The binder in this walkthrough covers a patch of the ribonuclease P protein component from Spirochaetia that is built mostly from loops, with a few strand and helix residues among them. The patch mixes nonpolar prolines, leucines and a tryptophan with charged side chains and exposed backbone.

Target sequence: MKRATLKGRTAFADLFSRGRRFHSRNTAIMVLSTADERTLIAFCVSRRTGKAVVRNRIRRKCRVSLEPLMDRLPPGWRIAILPGRSWTTMPAETGTREVIRLLDRAGIQLLDGPEKQPDPSSNSTN

Starting nanobody sequence: QVQLVESGGGLVQAGGSLRLSCAASGSISSINRLGWYRQAPGKQRELVAAIYRDGTTVYADSVKGRFTLSRDNAKNTVYLQMNSLKPEDTAVYYCNVVLRRLYWGQGTQVTVSS

Predicted starting complex, target first:
């Protein structure tokens, strides 16, 4: 098993123990707020969903479908996306809308565009 | 459009206290996250404290136990109570609100003398 995979599992340990869970028809998410500004996302498919080939297909479809949204995630979150078996057959857009709705219910609204840091030279005071 | 006005900064001796205020134009009860960042000269801006829509608070390790974040939804105001101030807390402090974009105040200077 690659070292990055083990580090990824460790980085999300608090998420699976203390995170809040939200469900919809075809997808669940878990979320946890953090002082680390980097928002990290993982795609987790349950072993109950099917064989490894099926699980990897679902994970990939979910990741590809959500890729356009990654730059728009607000800071300070750990997020796990848990797509169900129906992702194999449903339109990717349907899955994406479902995830966006779940994130909103969790208090994670997408930014309108990629976040830009304020210019440090604009630090005037009263 | 959201406008943020900070106040409460100033000069204080080490060990002292300050209370920063951030008044927002509009209701803050529906926002996703609000909080405070700081930036010292020549350093990157860092998160100090934040409160999320569900009431969860997070603090930078360097301020835990000394700083307390709170909000007053009726006044559309966020507060940062800073106790046991140290010279290394010297920075410009910025109020921040997260909605569909990040909104920033102009900043208020906090200077802690030894």
């Amino acid at each position: 098993m690659k070292r990055a995979t083990l580090k990824g599992r460790t980085a999300f340990a608090d998420l699976f123990s203390r995170g809040r869970r939200f469900h919809s028809r075809n997808t669940a998410i878990m979320v946890l707020s953090t002082a680390d500004e980097r928002t990290l996302i993982a795609f987790c498919v349950s072993r109950r969903t099917g064989k490894a080939v099926v699980r990897n297909r679902i994970r990939r479809k979910c990741r590809v479908s959500l890729e356009p949204l990654m730059d728009r995630l607000p800071p300070g979150w750990r997020i796990a996306i848990l797509p169900g078996r129906s992702w194999t057959t449903m339109p990717a857009e349907t899955g994406t809308r479902e995830v966006i709705r779940l994130l909103d219910r969790a208090g994670i609204q997408l930014l309108d565009g990629p976040e830009k840091q304020p210019d440090p030279s604009s630090n005037s005071t009263n | 459009q959201v406008q943020l006005v900070e106040s409460g900064g100033g000069l204080v001796q080490a060990g002292g206290s300050l209370r920063l205020s951030c008044a927002a134009s509009g209701s803050i009860s529906s926002i996703n996250r609000l909080g405070w960042y700081r930036q010292a000269p020549g350093k990157q801006r860092e998160l100090v404290a934040a409160i999320y829509r569900d009431g969860t608070t997070v603090y930078a390790d360097s301020v835990k136990g000394r700083f307390t974040l709170s909000r007053d939804n009726a006044k559309n105001t966020v507060y940062l109570q800073m106790n046991s101030l140290k010279p290394e807390d010297t920075a410009v402090y910025y109020c921040n609100v997260v909605l569909r974009r990040l909104y920033w105040g102009q900043g208020t200077q906090v200077t802690v003398s030894s």

All structures and changes in binding described here come from computation, not experiment. Residues are numbered sequentially along each chain, not by an antibody scheme. Each step makes one or more swaps in the parent, the best binder so far.

## Step 1: Tyr52Ile

In the binder's CDR2, Tyr52 rests against target Ser33 and Trp77 and hydrogen-bonds to the backbone of Thr34 and Gly76. The prediction for Tyr52Ile suggests much poorer binding.

Isoleucine only grazes target Ser33 and Thr34. The binder shifts, and its Arg53 and Asp54 each lose a contact. A short, branched side chain probably cannot replace the ring's broad surface.

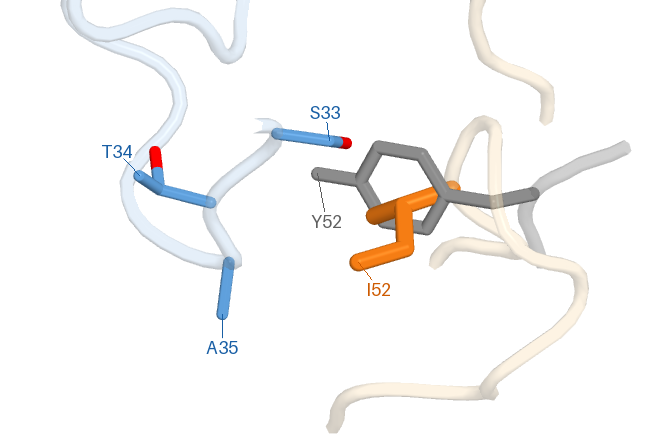
Tyr52Ile near target Ser33, Thr34 and Ala35, with the parent overlaid on the variant's pose (old side chain gray, new orange, target blue). Each close-up shows one of several predicted models, with close polar atoms joined by dashes; the text counts only contacts that most of the models share.

## Step 2: Tyr52Trp + Leu102Phe

This pair enlarges the ring beside target Trp77 and replaces CDR3's Leu102, which contacts target Pro75 and Leu111. Next to the parent, the variant is predicted to bind worse.

Trp52 lies against target Ser33, Gly76 and Trp77 without tyrosine's hydrogen bonds, while Phe102 keeps leucine's partners and adds target Gln117. The extra packing may not repay the lost bonds.

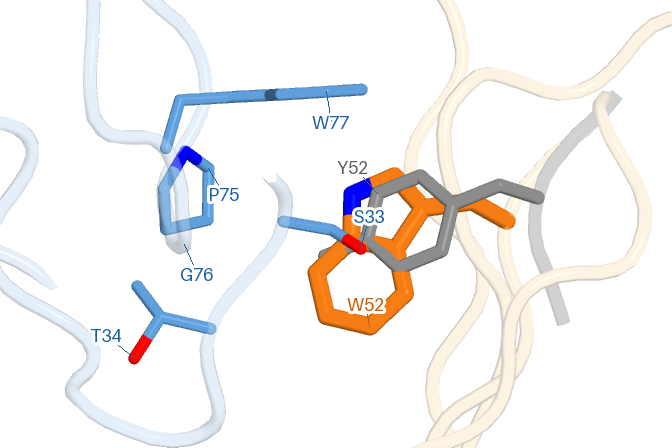
Tyr52Trp beside target Ser33, Gly76 and Trp77.

## Step 3: Asp54Asn + Val98Trp

Asp54 in CDR2 forms a salt bridge with target Arg20, and Val98 in CDR3 brushes target Pro74 and Leu111. Applied to this binder, the pair is predicted to be highly detrimental.

No reliable binding arrangement emerges. Either the missing charge or the added bulk could be responsible.

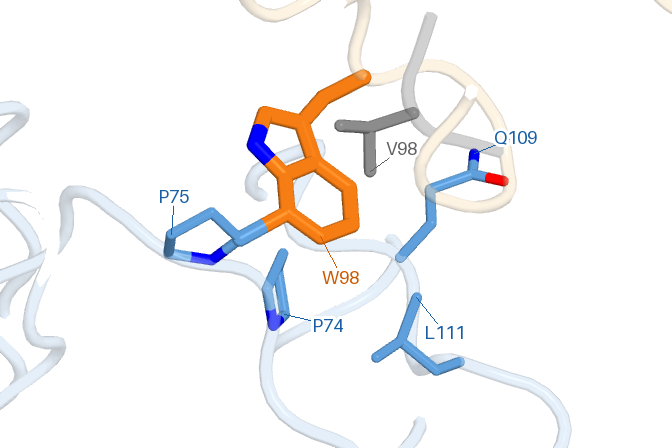
Val98Trp near target Pro74, Pro75, Gln109 and Leu111.

## Step 4: Tyr52Arg + Thr56Ile + Val58Tyr + Arg100Leu

Alongside Tyr52 in CDR2, Thr56 lightly touches target Ser33, and Val58 sits against target Thr34 and Ala35. In CDR3, Arg100 shares a backbone-to-backbone hydrogen bond with target Asp112. The binder with all four swaps is expected to fall far short of the parent.

Its placement is too uncertain to show contacts. Losing the ring is one plausible cause, given step 1.

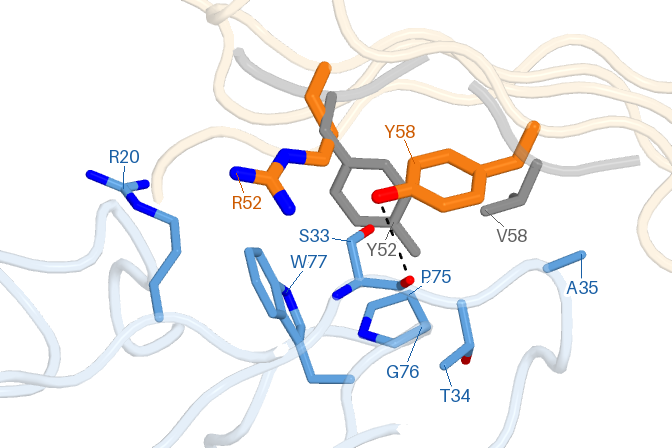
Tyr52Arg + Val58Tyr among target Arg20, Ser33, Thr34, Ala35 and Trp77.

## Step 5: Arg100Val + Leu102Met

These CDR3 positions hold the backbone of target Asp112 and the nonpolar pair Pro75 and Leu111. When both swaps enter the parent, predicted binding declines.

The binder docks differently: Val100 skims target Pro75 and Leu111, and Met102 lands on target Ala35, Asp36 and Glu37. The backbone bond disappears, suggesting that even main-chain contacts depend on how side chains position a loop.

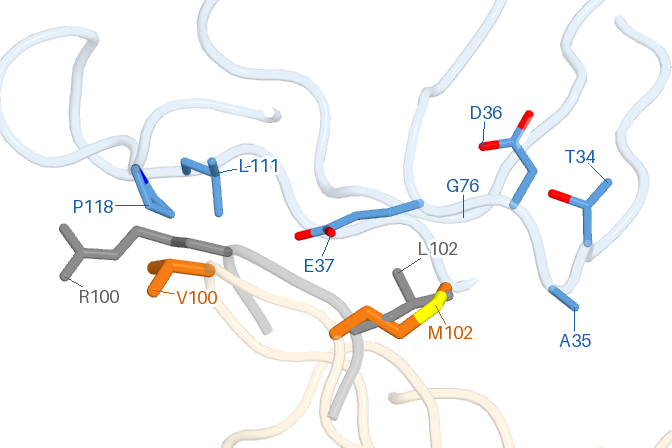
Arg100Val + Leu102Met near target Ala35, Asp36, Glu37 and Leu111, with the parent overlaid on the variant's pose.

## Step 6: Arg53His + Asp54Trp + Val98Ala + Leu102Arg

Binder Arg53 hydrogen-bonds to the backbone of target Asp104 and touches Gly107. Binder Asp54 pairs with target Arg20, while Val98 and Leu102 face target Leu111. This variant is computed to bind far more loosely than the parent.

Without a dependable complex, the cause stays open. Removing an acid and putting a charge beside nonpolar residues could both hurt.

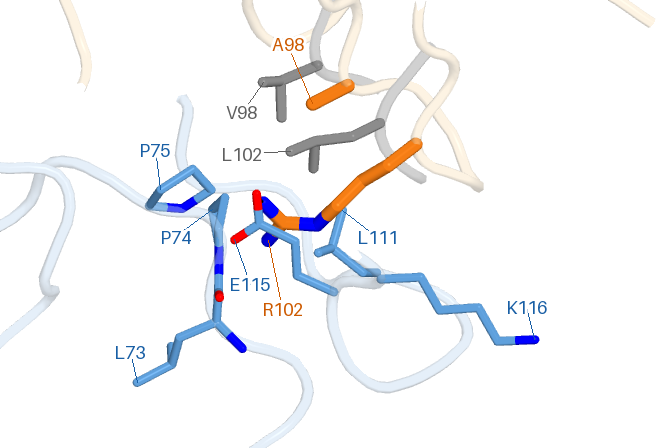
Val98Ala + Leu102Arg near target Pro74, Pro75, Leu111 and Glu115.

## Step 7: Tyr52Trp

This time tryptophan alone replaces the tyrosine that bonds to target Thr34 and Gly76. The calculation suggests poorer binding.

As in step 2, the indole meets target Ser33, Gly76 and Trp77 without those bonds. Binder Asp54 also stops packing against target Arg20. This swap is thus enough to cause a predicted loss, perhaps because the larger ring fits less well.

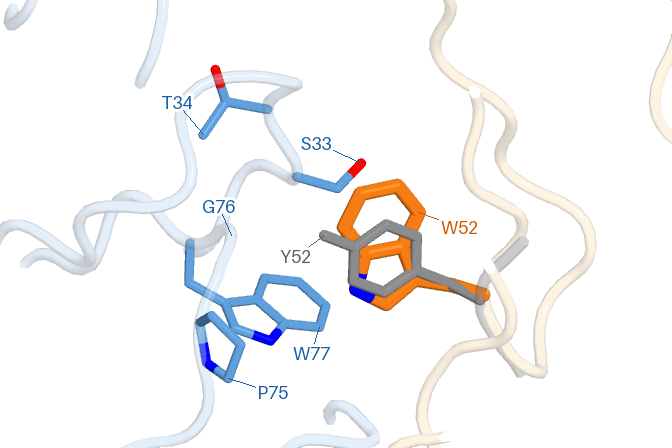
Tyr52Trp with target Ser33, Thr34, Pro75, Gly76 and Trp77.

## Step 8: Asn32Glu + Arg53Ile + Arg100Asn + Leu102Val

Asn32 in CDR1 leans on target Gln109, the two arginines bond to target Asp104 and Asp112, and Leu102 covers target Pro75 and Leu111. Compared with the parent, the variant is modelled as binding far worse.

No trustworthy pose is found. Removing two positive charges and adding a negative one may suit this acidic stretch of the target poorly.

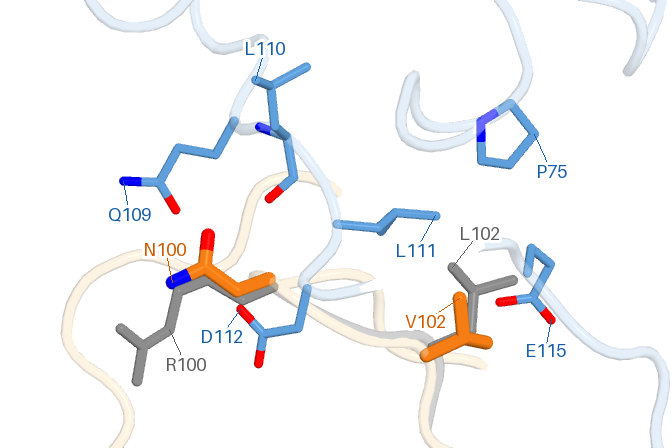
Arg100Asn + Leu102Val near target Pro75, Leu111 and Asp112, with the variant overlaid on the parent's pose.

## Step 9: Asp54Ser + Leu102Gln

Neutral polar residues replace the acid facing target Arg20 and the leucine on target Pro75 and Leu111. Together they are predicted to harm binding severely.

The complex is again uncertain. As in steps 3 and 6, target Arg20 loses its acidic partner, a suggestive pattern even though other swaps always come along.

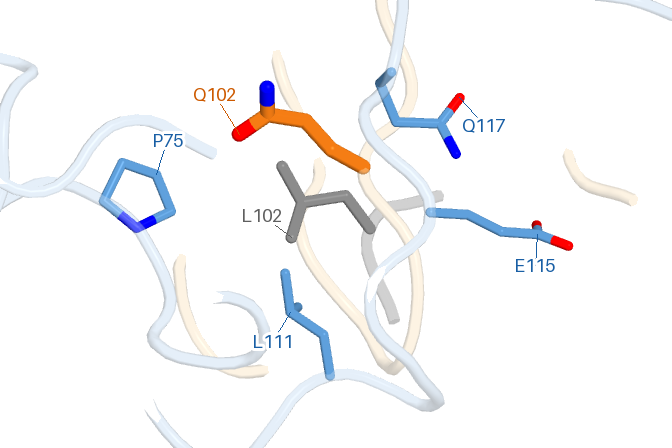
Leu102Gln near target Pro75, Leu111, Glu115 and Gln117.

## Step 10: Tyr52Phe + Leu102Ala

One swap removes the hydroxyl from the tyrosine bonded to target Thr34 and Gly76, and the other trims the leucine on target Pro75 and Leu111. The binder with both is predicted to outbind the parent, and it becomes the new parent.

Phe52 nestles against target Ser33, Gly76 and Trp77, and Ala102 meets target Glu115. Binder Thr56 gains a hydrogen bond to target Ser33, and binder Asn32 and Arg100 gain packing with target Pro74 and Asp112, although binder Arg53 loses its hydrogen bond.

Tyrosine's bonds therefore look dispensable here, and smaller side chains may let the interface settle. Neither swap can be credited alone.

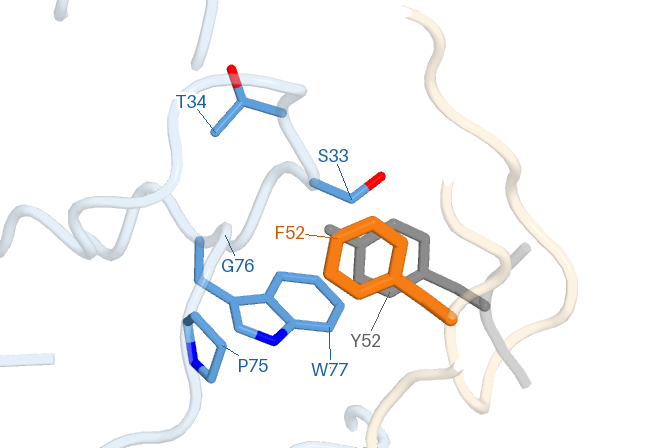
Tyr52Phe beside target Ser33, Gly76 and Trp77.

## Step 11: Arg33Gln + Phe52Ala + Val58Tyr + Arg100Leu

Binder Arg33, in CDR1, touches target Pro75. Phe52 and Val58 cover target Ser33 through Ala35, and Arg100 now also forms a salt bridge with target Asp112. When these swaps are introduced, computed binding drops steeply.

The new contacts cannot be assigned. Losing both the ring and the salt bridge is a likely burden.

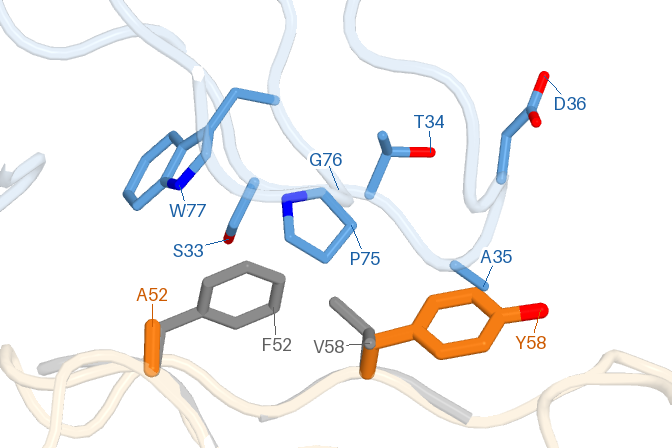
Phe52Ala + Val58Tyr near target Ser33, Thr34, Ala35 and Trp77, with the variant overlaid on the parent's pose.

## Step 12: Val98Trp

Binder Val98 only just reaches target Leu111. With tryptophan there, the prediction is a binder likely tighter than the parent, and the swap is carried forward.

Trp98 spreads across target Pro75, Leu111 and Glu115, and binder Arg100 adds a hydrogen bond to the backbone of target Leu110. The indole seems to fill space that valine leaves open. The loss in step 3 may therefore reflect Asp54Asn or that earlier parent's different side chains.

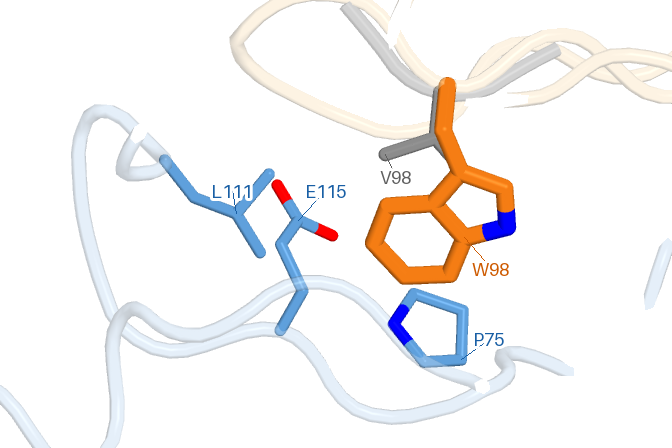
Val98Trp with target Pro75, Leu111 and Glu115.

## Step 13: Trp98Phe + Arg100Tyr

These swaps shrink the ring on target Pro75 and Leu111 and replace the arginine bonded to target Leu110 and Asp112. Evaluating the pair predicts much poorer binding.

No convincing pose remains to explain it. Every variant lacking Arg100 has fared worse, which casts suspicion on that swap without isolating it.

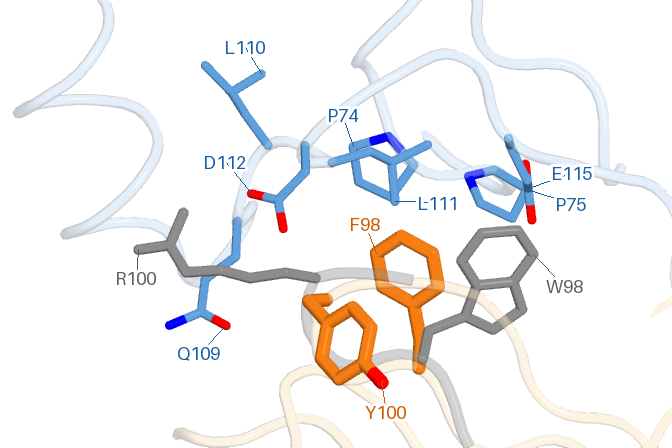
Trp98Phe + Arg100Tyr near target Pro75, Leu110, Leu111 and Asp112.

## Step 14: Phe52Ile

Binder Phe52 spans target Ser33, Gly76 and Trp77. Next to the parent, the isoleucine variant is expected to bind far worse.

Ile52 keeps only Ser33. Binder Leu47, Thr56 and Val58 each lose a contact, and new polar bonds from binder Arg33 and Arg100 apparently cannot compensate. The flat ring probably helps seat its neighbours.

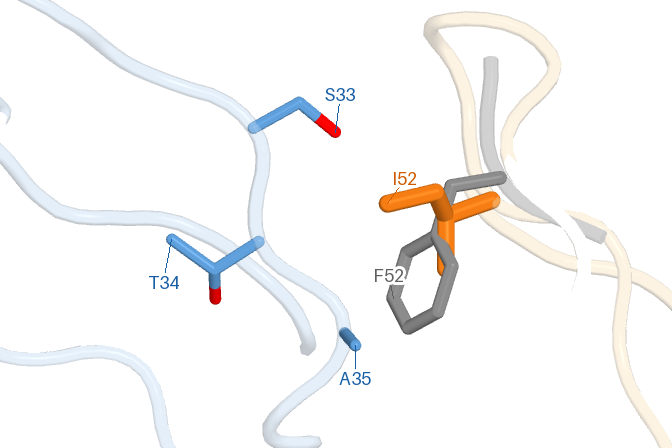
Phe52Ile near target Ser33, Thr34 and Ala35, with the parent overlaid on the variant's pose.

## Step 15: Leu34Val + Asp54Asn + Thr56Asp + Leu99Gly

In CDR2, Asp54 pairs with target Arg20 and Thr56 bonds to target Ser33. Leu34 in CDR1 has no lasting target contact, and Leu99 in CDR3 grazes target Leu111. Applied together, the swaps are predicted to benefit binding, and all four join the parent.

Asp56 takes over the salt bridge to target Arg20 while bonding to and packing against Ser33. Asn54 and Gly99 make only glancing contacts, and Val34 still makes no steady one. Relocating the charge plausibly explains why Asp54 can now go, though the individual contributions are unresolved.

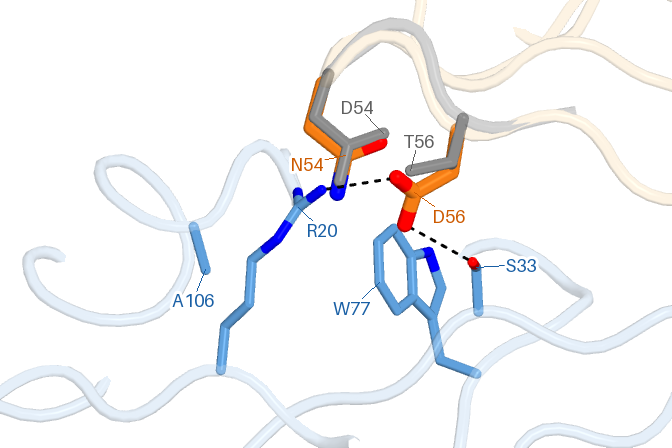
Asp54Asn + Thr56Asp with target Arg20, Ser33, Trp77 and Ala106.

## Step 16: Phe52Leu

Leucine replaces the ring lying against target Ser33, Gly76 and Trp77. When it enters the parent, modelled binding declines sharply.

Leu52 retains target Ser33 and Trp77 but misses Gly76, and binder Arg45 loses its packing with target Pro120. Hydrophobicity alone seems insufficient without the ring's shape.

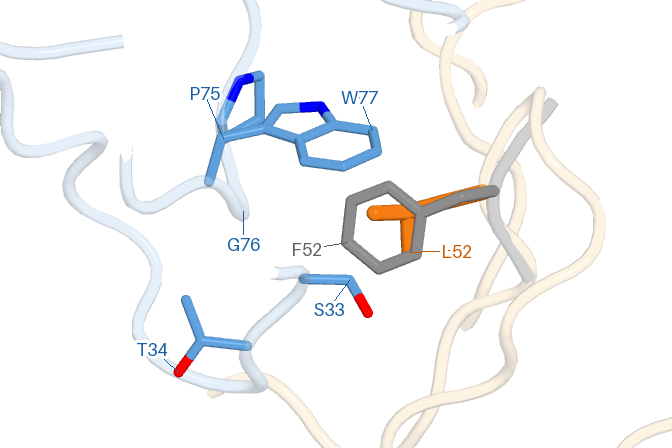
Phe52Leu beside target Ser33, Gly76 and Trp77.

## Step 17: Trp98Leu

Binder Trp98 covers target Pro75, Leu111 and Glu115. The leucine variant is predicted to roughly match the parent, which keeps its tryptophan.

Leu98 still contacts target Pro75 and Leu111. Elsewhere, binder Arg53 gains a salt bridge to target Asp104 and Trp104 a backbone hydrogen bond to target Asn123, while binder Arg33 leaves target Pro75 and Arg100 nears the like charge of target Arg72. These changes may offset one another, and covering the nonpolar pair may matter more here than aromaticity.

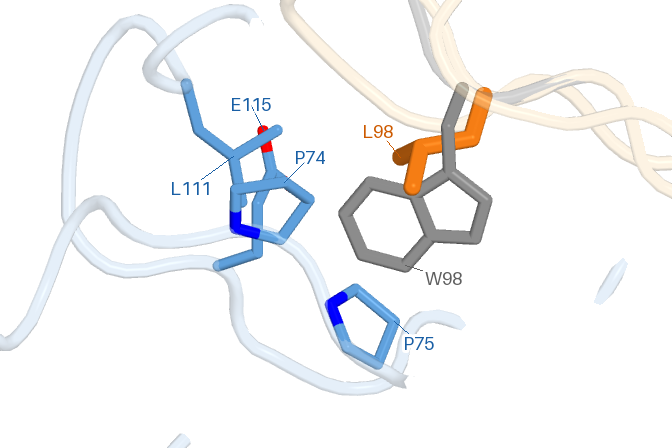
Trp98Leu near target Pro74, Pro75, Leu111 and Glu115.

## What the predictions favor

The best design is the one from step 15, predicted to bind far better than the start. It carries Leu34Val + Tyr52Phe + Asp54Asn + Thr56Asp + Val98Trp + Leu99Gly + Leu102Ala.

Final sequence: QVQLVESGGGLVQAGGSLRLSCAASGSISSINRVGWYRQAPGKQRELVAAIFRNGDTVYADSVKGRFTLSRDNAKNTVYLQMNSLKPEDTAVYYCNVWGRRAYWGQGTQVTVSS

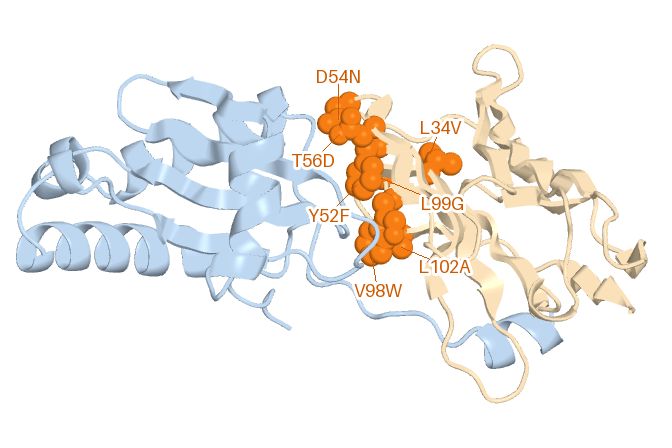
The final complex, with the target pale blue, the binder pale orange and side chains that differ from the start as orange spheres.

The predictions favor a six-membered aromatic ring at binder position 52, against target Ser33, Gly76 and Trp77. They also favor a CDR2 acid, at 54 or 56, facing target Arg20, and a sizeable nonpolar residue at 98, tryptophan or leucine, over target Pro75 and Leu111. Alanine is accommodated at binder position 102.

Binder Arg100 appears worth keeping beside target Asp112, although it is never swapped alone. Around this core, binder Arg33 and Tyr37 hold target Glu37, Asn32 meets target Gln109, Leu47 and Val58 cover target Ala35, and framework Arg45 and Trp104 meet target Pro118.

The clearest things to avoid are isoleucine or leucine at binder position 52 and, less severely, tryptophan there. The combined swaps also argue against leaving target Arg20 without an acidic partner.